# A minibinder against a helical face of a Sphingomonas STAS/SEC14 domain-containing protein

The surface covered by the binder lay across two helical stretches of the target, a STAS/SEC14 domain-containing protein from Sphingomonas. One stretch was rich in small residues, including alanine, glycine and proline, and the other presented isoleucine, valine and leucine. Together they made a largely nonpolar patch with charged residues at its ends. All structures and binding outcomes described here came from computational prediction, and none was measured.

Target sequence: MFSFVYDNNAHILRISVEGLWAPEDVPALAAALGSAARRASAIRDDFDVIVESLDFPLQADDVADALSDIMRVGMALTTGHAAVVVGSLANREQAERTLAHPHLRVFMSMEEAQRWLAEAGAARRGAGVR

Starting sequence of the 65-residue minibinder: MEKEEIIRKMEELYREMLRRFGPDFSDFLEFLFPLFLRRIKESNDAKKIIKYYNAMKKFKEDVTQ

The two are predicted to dock like this:
């Protein structure tokens, strides 16, 4: 199961994923990502992404590889940053192994992820710290 | 609706979208359409085939506003 919600105040595309997936679930996610990313880019082309996967168990390697491909192609749809929030150390290891990108980081806390996205956004705009 | 006709309609959707969008979105489309088309071509379940086609139609509607 997945959902997409755009935060108009923070310009963050929030993606929630949960449950054990089969390869057949991957095309639906990819299409939803493309639709959501295009809408977000129309508002601001440097939108950030946060993936909430606290209830997303360790996936089989073929699903994990497909999600990695989707994330790689999806990161090309924005100049912003992506934070992936995982619920276990095992999921952190899998995500860090499979979701490598210079603008993507893996976290175990939604609060830390949101803080990092705010800091990365400020650095991109050249505003720096207060 | 026959499987072969759904495949033709999917390919027409794909070509229309490639014409409509610039290069910054076309790489994503070239990634996305094979995912759906492969599932349709491999399936003999009419309900799944129609589900994939309708998902792609919705996608086109969502992105072409």
């Amino acid at each position: 199961m997945f959902s997409f919600v755009y935060d108009n105040n923070a310009h963050i595309l929030r993606i929630s994923v949960e449950g054990l997936w089969a390869p057949e679930d991957v095309p639906a996610l990819a299409a939803a990502l493309g639709s959501a990313a295009r809408r977000a880019s129309a508002i601001r082309d440097d939108f950030d992404v946060i993936v909430e996967s606290l209830d997303f168990p360790l996936q089989a390697d073929d699903v994990a590889d497909a999600l990695s491909d989707i994330m790689r192609v999806g990161m090309a749809l924005t100049t912003g940053h992506a934070a992936v929030v995982v619920g276990s150390l095992a999921n952190r290891e899998q995500a860090e192994r499979t979701l490598a990108h210079p603008h993507l980081r893996v976290f175990m806390s939604m609060e830390e992820a949101q803080r990092w996205l705010a800091e990365a956004g400020a650095a991109r705009r050249g505003a720096g710290v207060r | 609706m026959e499987k072969e006709e759904i495949i033709r309609k999917m390919e027409e959707l794909y070509r229309e979208m490639l014409r409509r969008f610039g290069p910054d979105f076309s790489d994503f489309l070239e990634f996305l359409f094979p995912l759906f088309l492969r599932r349709i071509k491999e399936s003999n379940d009419a309900k799944k085939i129609i589900k994939y086609y309708n998902a792609m139609k919705k996608f086109k509607e969502d992105v072409t506003q």

In the starting model, the binder's second helix supplied most of the interface through Phe25, Phe28, Phe31, Leu32, Leu35, Phe36 and Arg39. Phe21 in the preceding loop, and Phe59 and Val63 in the third helix, completed it. Each variant was made from, and compared with, the best design up to that point, called the baseline.

## Aromatic side chains of the second and third helices

The first variant changed binder Phe36 to Leu, and its predicted binding was much weaker than that of the baseline. The phenyl ring had rested against target Pro27 and Ala31, whereas the leucine variant could not be placed reliably on the target. Leucine is also hydrophobic, but it is smaller and lacks a flat face, so it may have been a poor substitute for a ring lying against proline and alanine. Phe36 was retained.

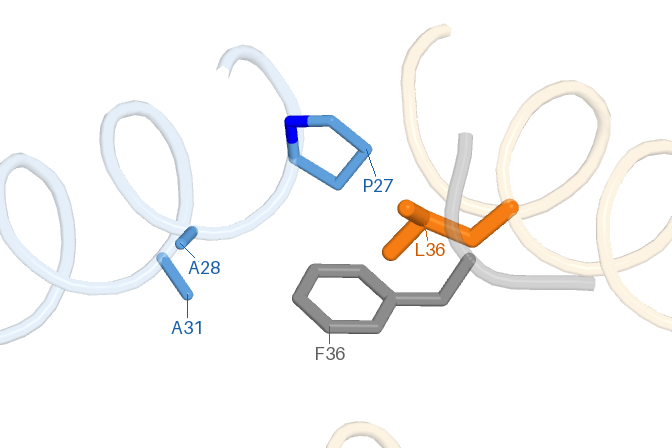
Binder Phe36 (gray) to Leu (orange), with the variant superimposed on the earlier pose and target Pro27, Ala28 and Ala31 in blue. Here and below, any dashes link polar atoms that lie close in one sampled model; the text follows the consensus of the predictions, so the two can differ.

With binder Phe59 changed to Met, the modelled hold on the target loosened greatly. From the third helix, Phe59 had covered target Ala31, Gly34 and Ser35, and no dependable complex was obtained with methionine. Residues this small leave a shallow surface close to the helix backbone, which a rigid ring probably covered better than a narrow, flexible chain could. The change was discarded.

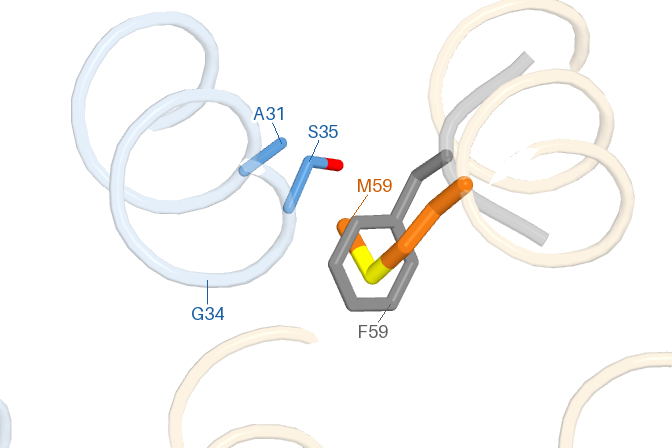
Binder Phe59 to Met, overlaid on the earlier pose beside target Ala31, Gly34 and Ser35.

Relative to the baseline, changing binder Phe28 to Ile, Tyr52 to Asn and Asp62 to Gln gave a much poorer predicted binder. Phe28 had spanned both target helices, meeting Gly34, Val73 and Leu77. Tyr52 had only grazed target Glu24, and Asp62 had done the same at target Ser35 and Arg39. The variant had no well-defined bound position. Loss of the spanning ring was a plausible cause, but the effects of the three changes could not be separated, and none was kept.

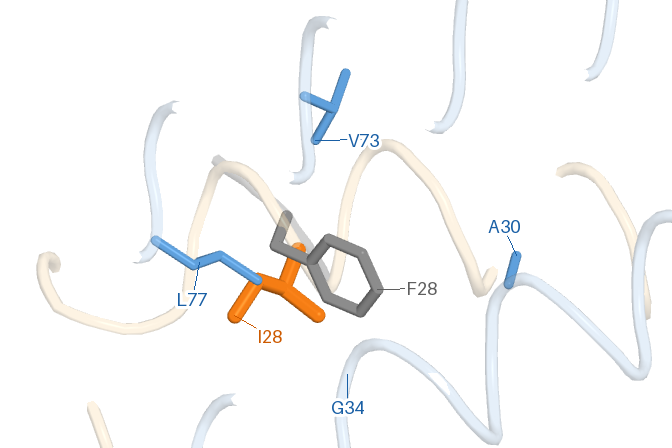
Binder Phe28 to Ile, overlaid on the earlier pose with target Ala30, Gly34, Val73 and Leu77.

The next variant carried binder Tyr52 to Val alone, and its computed binding was far weaker than the baseline's. Although the tyrosine had made only glancing contact with target Glu24, its replacement left the binder's placement uncertain. That contact did not explain so large an effect. Valine is short and β-branched and tends to be unfavorable in helices, so a disturbance of the third helix was one possibility. The starting design remained the baseline.

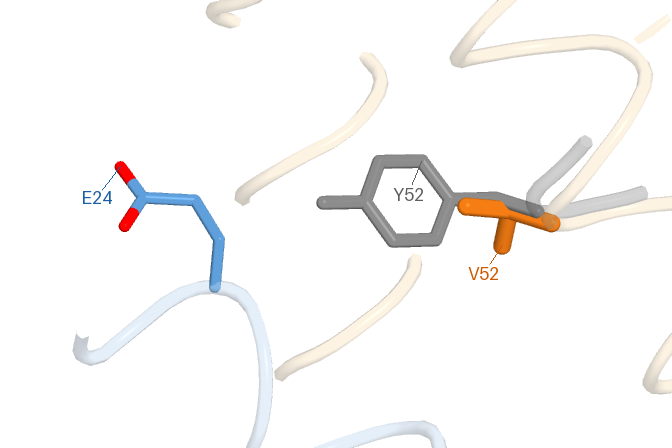
Binder Tyr52 to Val, superimposed on the earlier pose next to target Glu24.

## The margins and middle of the contact face

When binder Ala55 was changed to Ile, the predicted hold on the target tightened. Alanine had made no consistent contact, while the longer isoleucine just reached target Ala28 and Ala31. Nearby, binder Tyr52 gained a hydrogen bond to the backbone of target Glu24 and settled against Pro27, although binder Val63 lost its contact with target Ser35. The added nonpolar bulk may have filled a gap over the alanines and adjusted the seating of the third helix. This variant became the baseline.

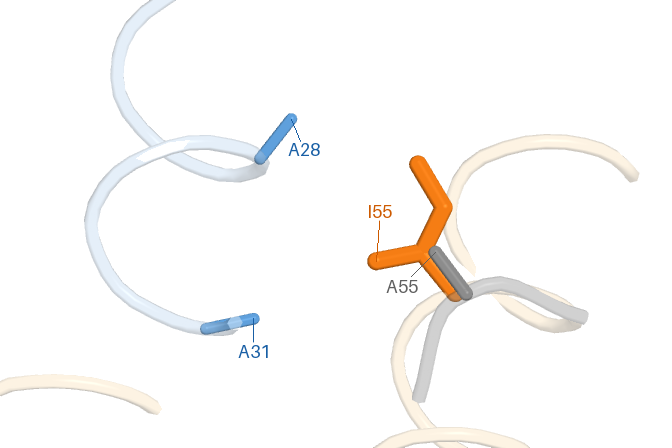
Binder Ala55 to Ile, with target Ala28 and Ala31.

Against that new baseline, changing binder Asp24 to Ala produced a better binder in the prediction. The aspartate, in the second helix, had no persistent partner on the target. Alanine lightly brushed target Leu77, and binder Val63 regained its contact with target Ser35. Removing a charge near a leucine could have made this margin easier to bury, and alanine's preference for helices could also have helped. Ala24 was carried forward with Ile55.

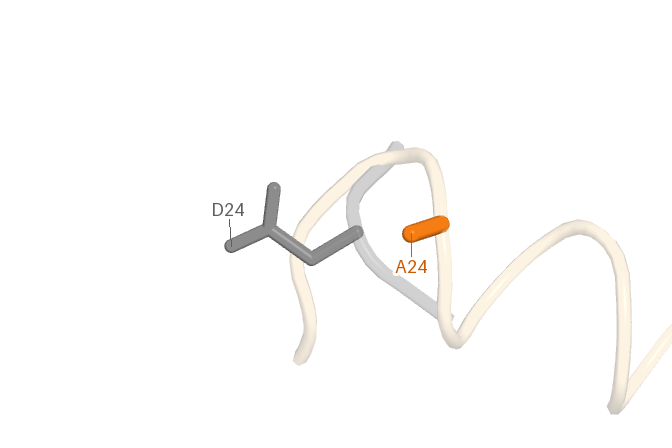
Binder Asp24 to Ala, with no target residue near enough to be drawn.

For the variant with binder Phe36 changed to Asp, predicted binding was much weaker than the baseline's. The ring had still been lying on target Pro27 and Ala31, and without it no credible bound arrangement emerged. A carboxylate is costly to remove from water, and neither of those target side chains could offer a compensating polar interaction. Like leucine before it, aspartate also lacked the ring's broad surface. The baseline was unchanged.

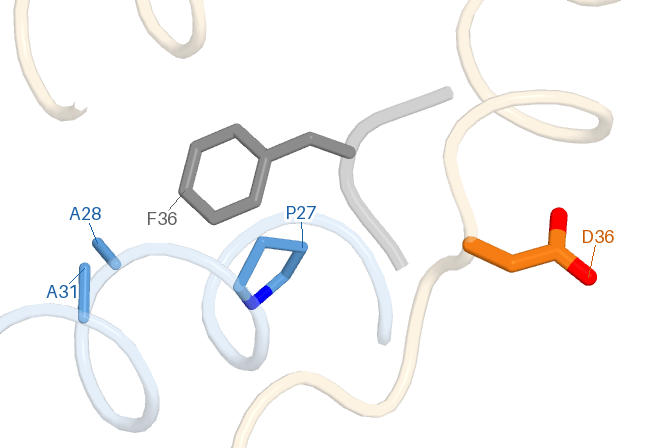
Binder Phe36 to Asp, overlaid on the earlier pose with target Pro27, Ala28 and Ala31.

With binder Val63 changed to Leu, the computed hold on the target loosened sharply. Valine had sat against target Ser35 and Arg38, whereas the leucine variant's position was too uncertain for contacts to be assigned. Leucine is one carbon larger and branches farther from the backbone, so the result suggested that this end of the third helix had room only for a compact side chain. Val63 stayed.

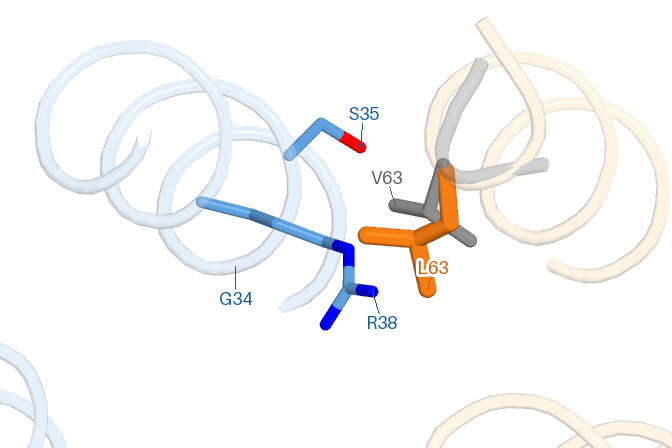
Binder Val63 to Leu, with target Gly34, Ser35 and Arg38.

## Along the second helix

Compared with the baseline, the paired changes of binder Glu4 to Asp and Arg39 to Gln gave a better predicted binder. Position 4, in the first helix, made no lasting target contact with either residue. Arg39 had formed a salt bridge with target Glu24 in the starting design, but in the current baseline it simply leaned on target Pro23. Glutamine lay against Glu24 instead. A shorter, neutral polar side chain may have suited this edge, although neither change was tested alone. Both were adopted.

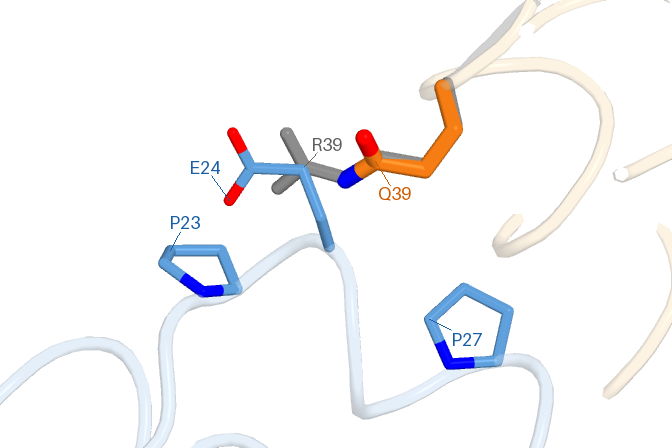
Binder Arg39 to Gln, with target Pro23, Glu24 and Pro27.

The variant with binder Phe36 changed to Tyr was predicted to bind far more weakly than the baseline. Phenylalanine had kept its contacts with target Pro27 and Ala31, but tyrosine yielded no trustworthy model of the complex. Because the two differ only by a hydroxyl group, an aromatic ring alone appeared insufficient. Taken with the leucine and aspartate variants, this suggested a closely fitted nonpolar site with no room or partner for the hydroxyl. Phe36 was again retained.

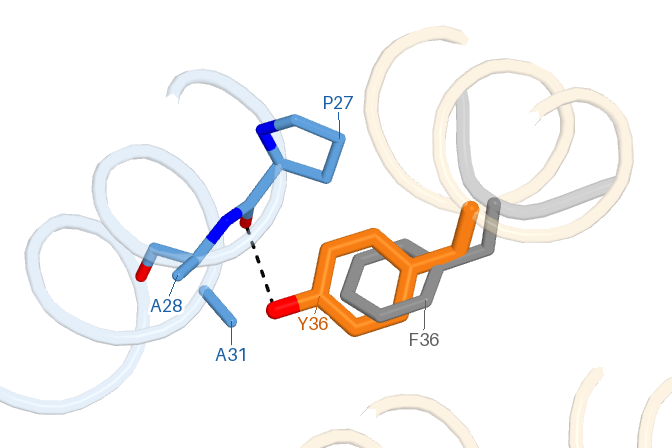
Binder Phe36 to Tyr, with target Pro27, Ala28 and Ala31.

On changing binder Phe31 to Leu, the modelled grip on the target tightened. Leucine met the same target residues as the ring had, namely Asp69, Ile70 and Val73. The differences appeared elsewhere: binder Phe25 now reached target Gly34, binder Phe28 reached target Leu33, and binder Leu35 reached target Ile70. A smaller hydrophobic residue facing these protruding side chains probably allowed the second helix to settle more closely. Leu31 entered the baseline.

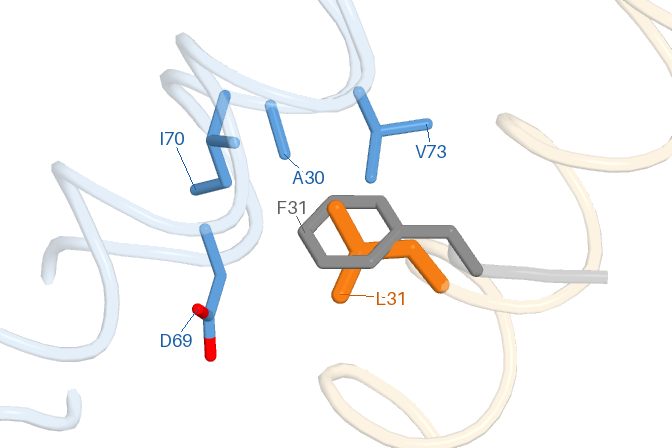
Binder Phe31 to Leu, with target Ala30, Asp69, Ile70 and Val73.

Relative to this baseline, combining binder Leu31 to Ile, Leu35 to Tyr and Gln39 to Asn made a much poorer predicted binder. Ile31 kept target Asp69 and Val73 but lost Ile70. Leu35 had engaged target Val26, Pro27 and Ile70, whereas tyrosine met Pro27 and Ala66. Gln39 had rested on target Glu24 and Pro27, but the shorter asparagine only skimmed these and Pro23. Poorer coverage of the hydrophobic Val26 and Ile70 may have contributed, though no single change could be blamed. All three were dropped.

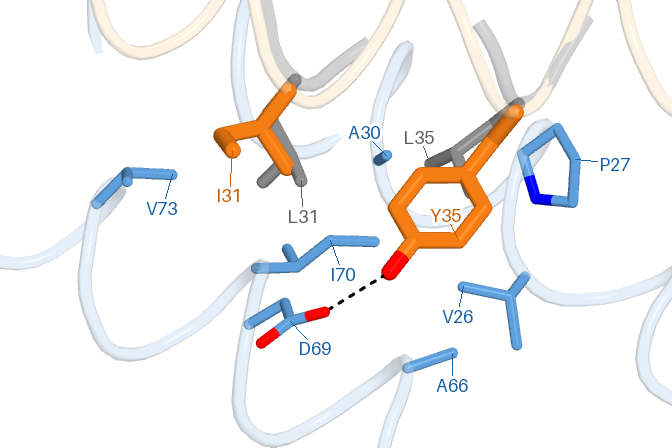
Binder Leu35 to Tyr and Leu31 to Ile, with target Val26, Pro27, Ala30, Ala66, Asp69, Ile70 and Val73.

## The glutamate edge and the groove between the target helices

In the variant that changed binder Tyr52 to Gln, computed binding was weaker than in the baseline. Tyrosine had been hydrogen-bonded to the backbone of target Glu24 while lying against Pro27. Glutamine made only marginal contact with either, and a new contact between binder Gln39 and target Pro23 evidently did not compensate. Glutamine can donate hydrogen bonds, but it probably lacked the reach and flat surface to fill both roles. Tyr52 was kept.

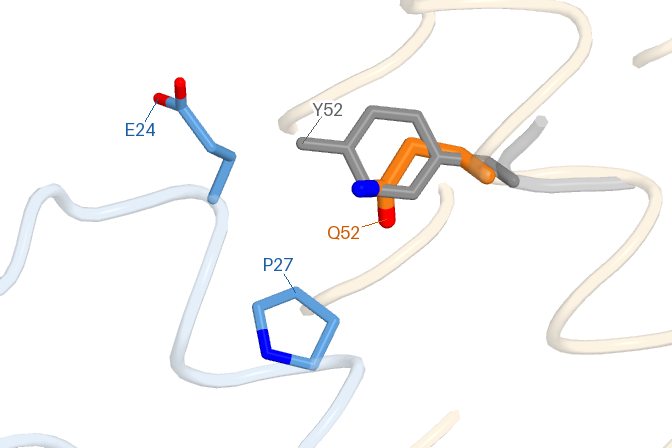
Binder Tyr52 to Gln, with target Glu24 and Pro27.

With binder Phe28 changed to Met, the predicted hold loosened considerably. The ring had lain between the target helices, touching Leu33 and Gly34 on one side and Val73, Gly74 and Leu77 on the other. Methionine retained only Val73. Binder Leu35 also lost target Ile70, while binder Asp62 gained a hydrogen bond to target Ser35. The glycines likely left a hollow that a phenyl ring filled better, a reading consistent with the earlier variant containing Ile28. The change was not carried forward.

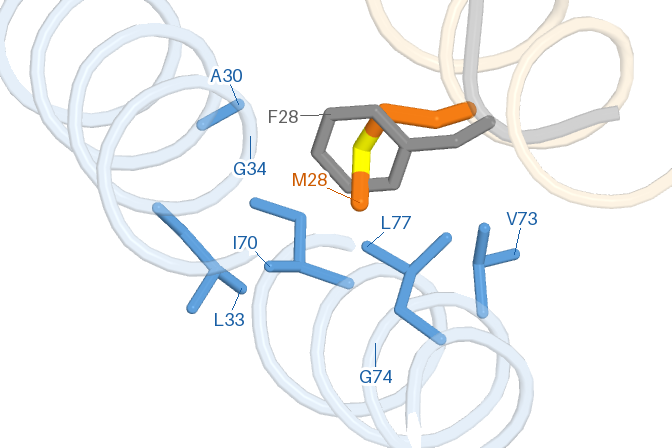
Binder Phe28 to Met, with target Ala30, Leu33, Gly34, Ile70, Val73, Gly74 and Leu77.

## Positions outside the contact face

Set against the baseline, changing binder Leu29 to Ile, Glu30 to Lys and Phe33 to Tyr yielded a better predicted binder. None of these second-helix positions touched the target consistently before or after, so the contacts did not account for the result. An effect on the binder's own packing or surface charge was possible. The three changes were carried forward as a group.

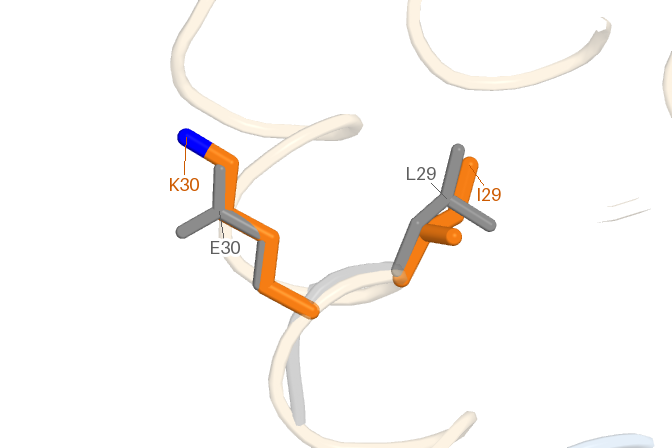
Binder Leu29 to Ile and Glu30 to Lys, with no target residue close enough to be shown.

The variant with binder Lys47 changed to Asp and Ile50 to Glu had predicted binding about on par with the baseline's. Both third-helix positions lacked stable target contacts in either design, which may be why the added negative charge made little difference. The baseline was left as it stood.

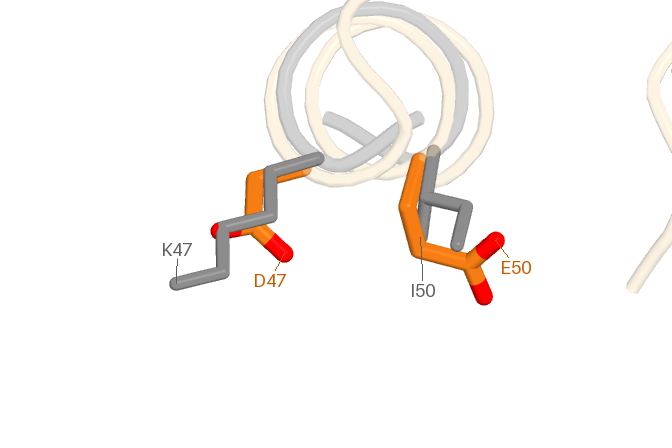
Binder Lys47 to Asp and Ile50 to Glu, with no target residue near enough to appear.

## The assembled interface

The best design overall combined Glu4 to Asp, Asp24 to Ala, Leu29 to Ile, Glu30 to Lys, Phe31 to Leu, Phe33 to Tyr, Arg39 to Gln and Ala55 to Ile. Its interface was modelled with confidence, and its predicted binding was far stronger than that of the starting design.

Final binder sequence: MEKDEIIRKMEELYREMLRRFGPAFSDFIKLLYPLFLRQIKESNDAKKIIKYYNIMKKFKEDVTQ

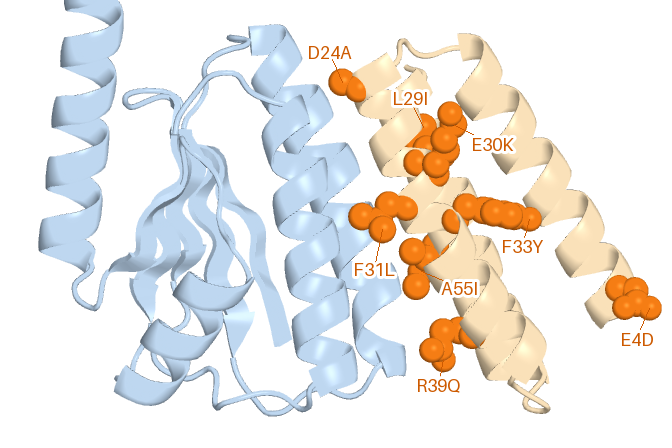
The whole final complex, with the target in pale blue, the binder in pale orange and the side chains that differ from the start as orange spheres.

The predictions favored a binder that laid aromatic rings over the target's small residues. Binder Phe28 occupied the groove at target Gly34 and Gly74, Phe36 covered target Pro27 and Ala31, and Phe59 covered target Ala31 and Gly34. Where target Ile70 and Val73 protruded, leucine was preferred to phenylalanine at binder position 31, alongside Leu35. Binder Phe21, Phe25 and Leu32 also contributed contacts but were never varied.

At the margins, the predictions favored binder Tyr52, with its hydrogen bond to the target backbone, together with a nonpolar Ile55, a small Ala24 and a compact Val63. A neutral Gln39 was accommodated, so a salt bridge to target Glu24 appeared dispensable. The models argued against replacing the rings at binder positions 28, 36, 52 and 59 with nonaromatic side chains, adding polarity at 36, or lengthening the side chain at 63.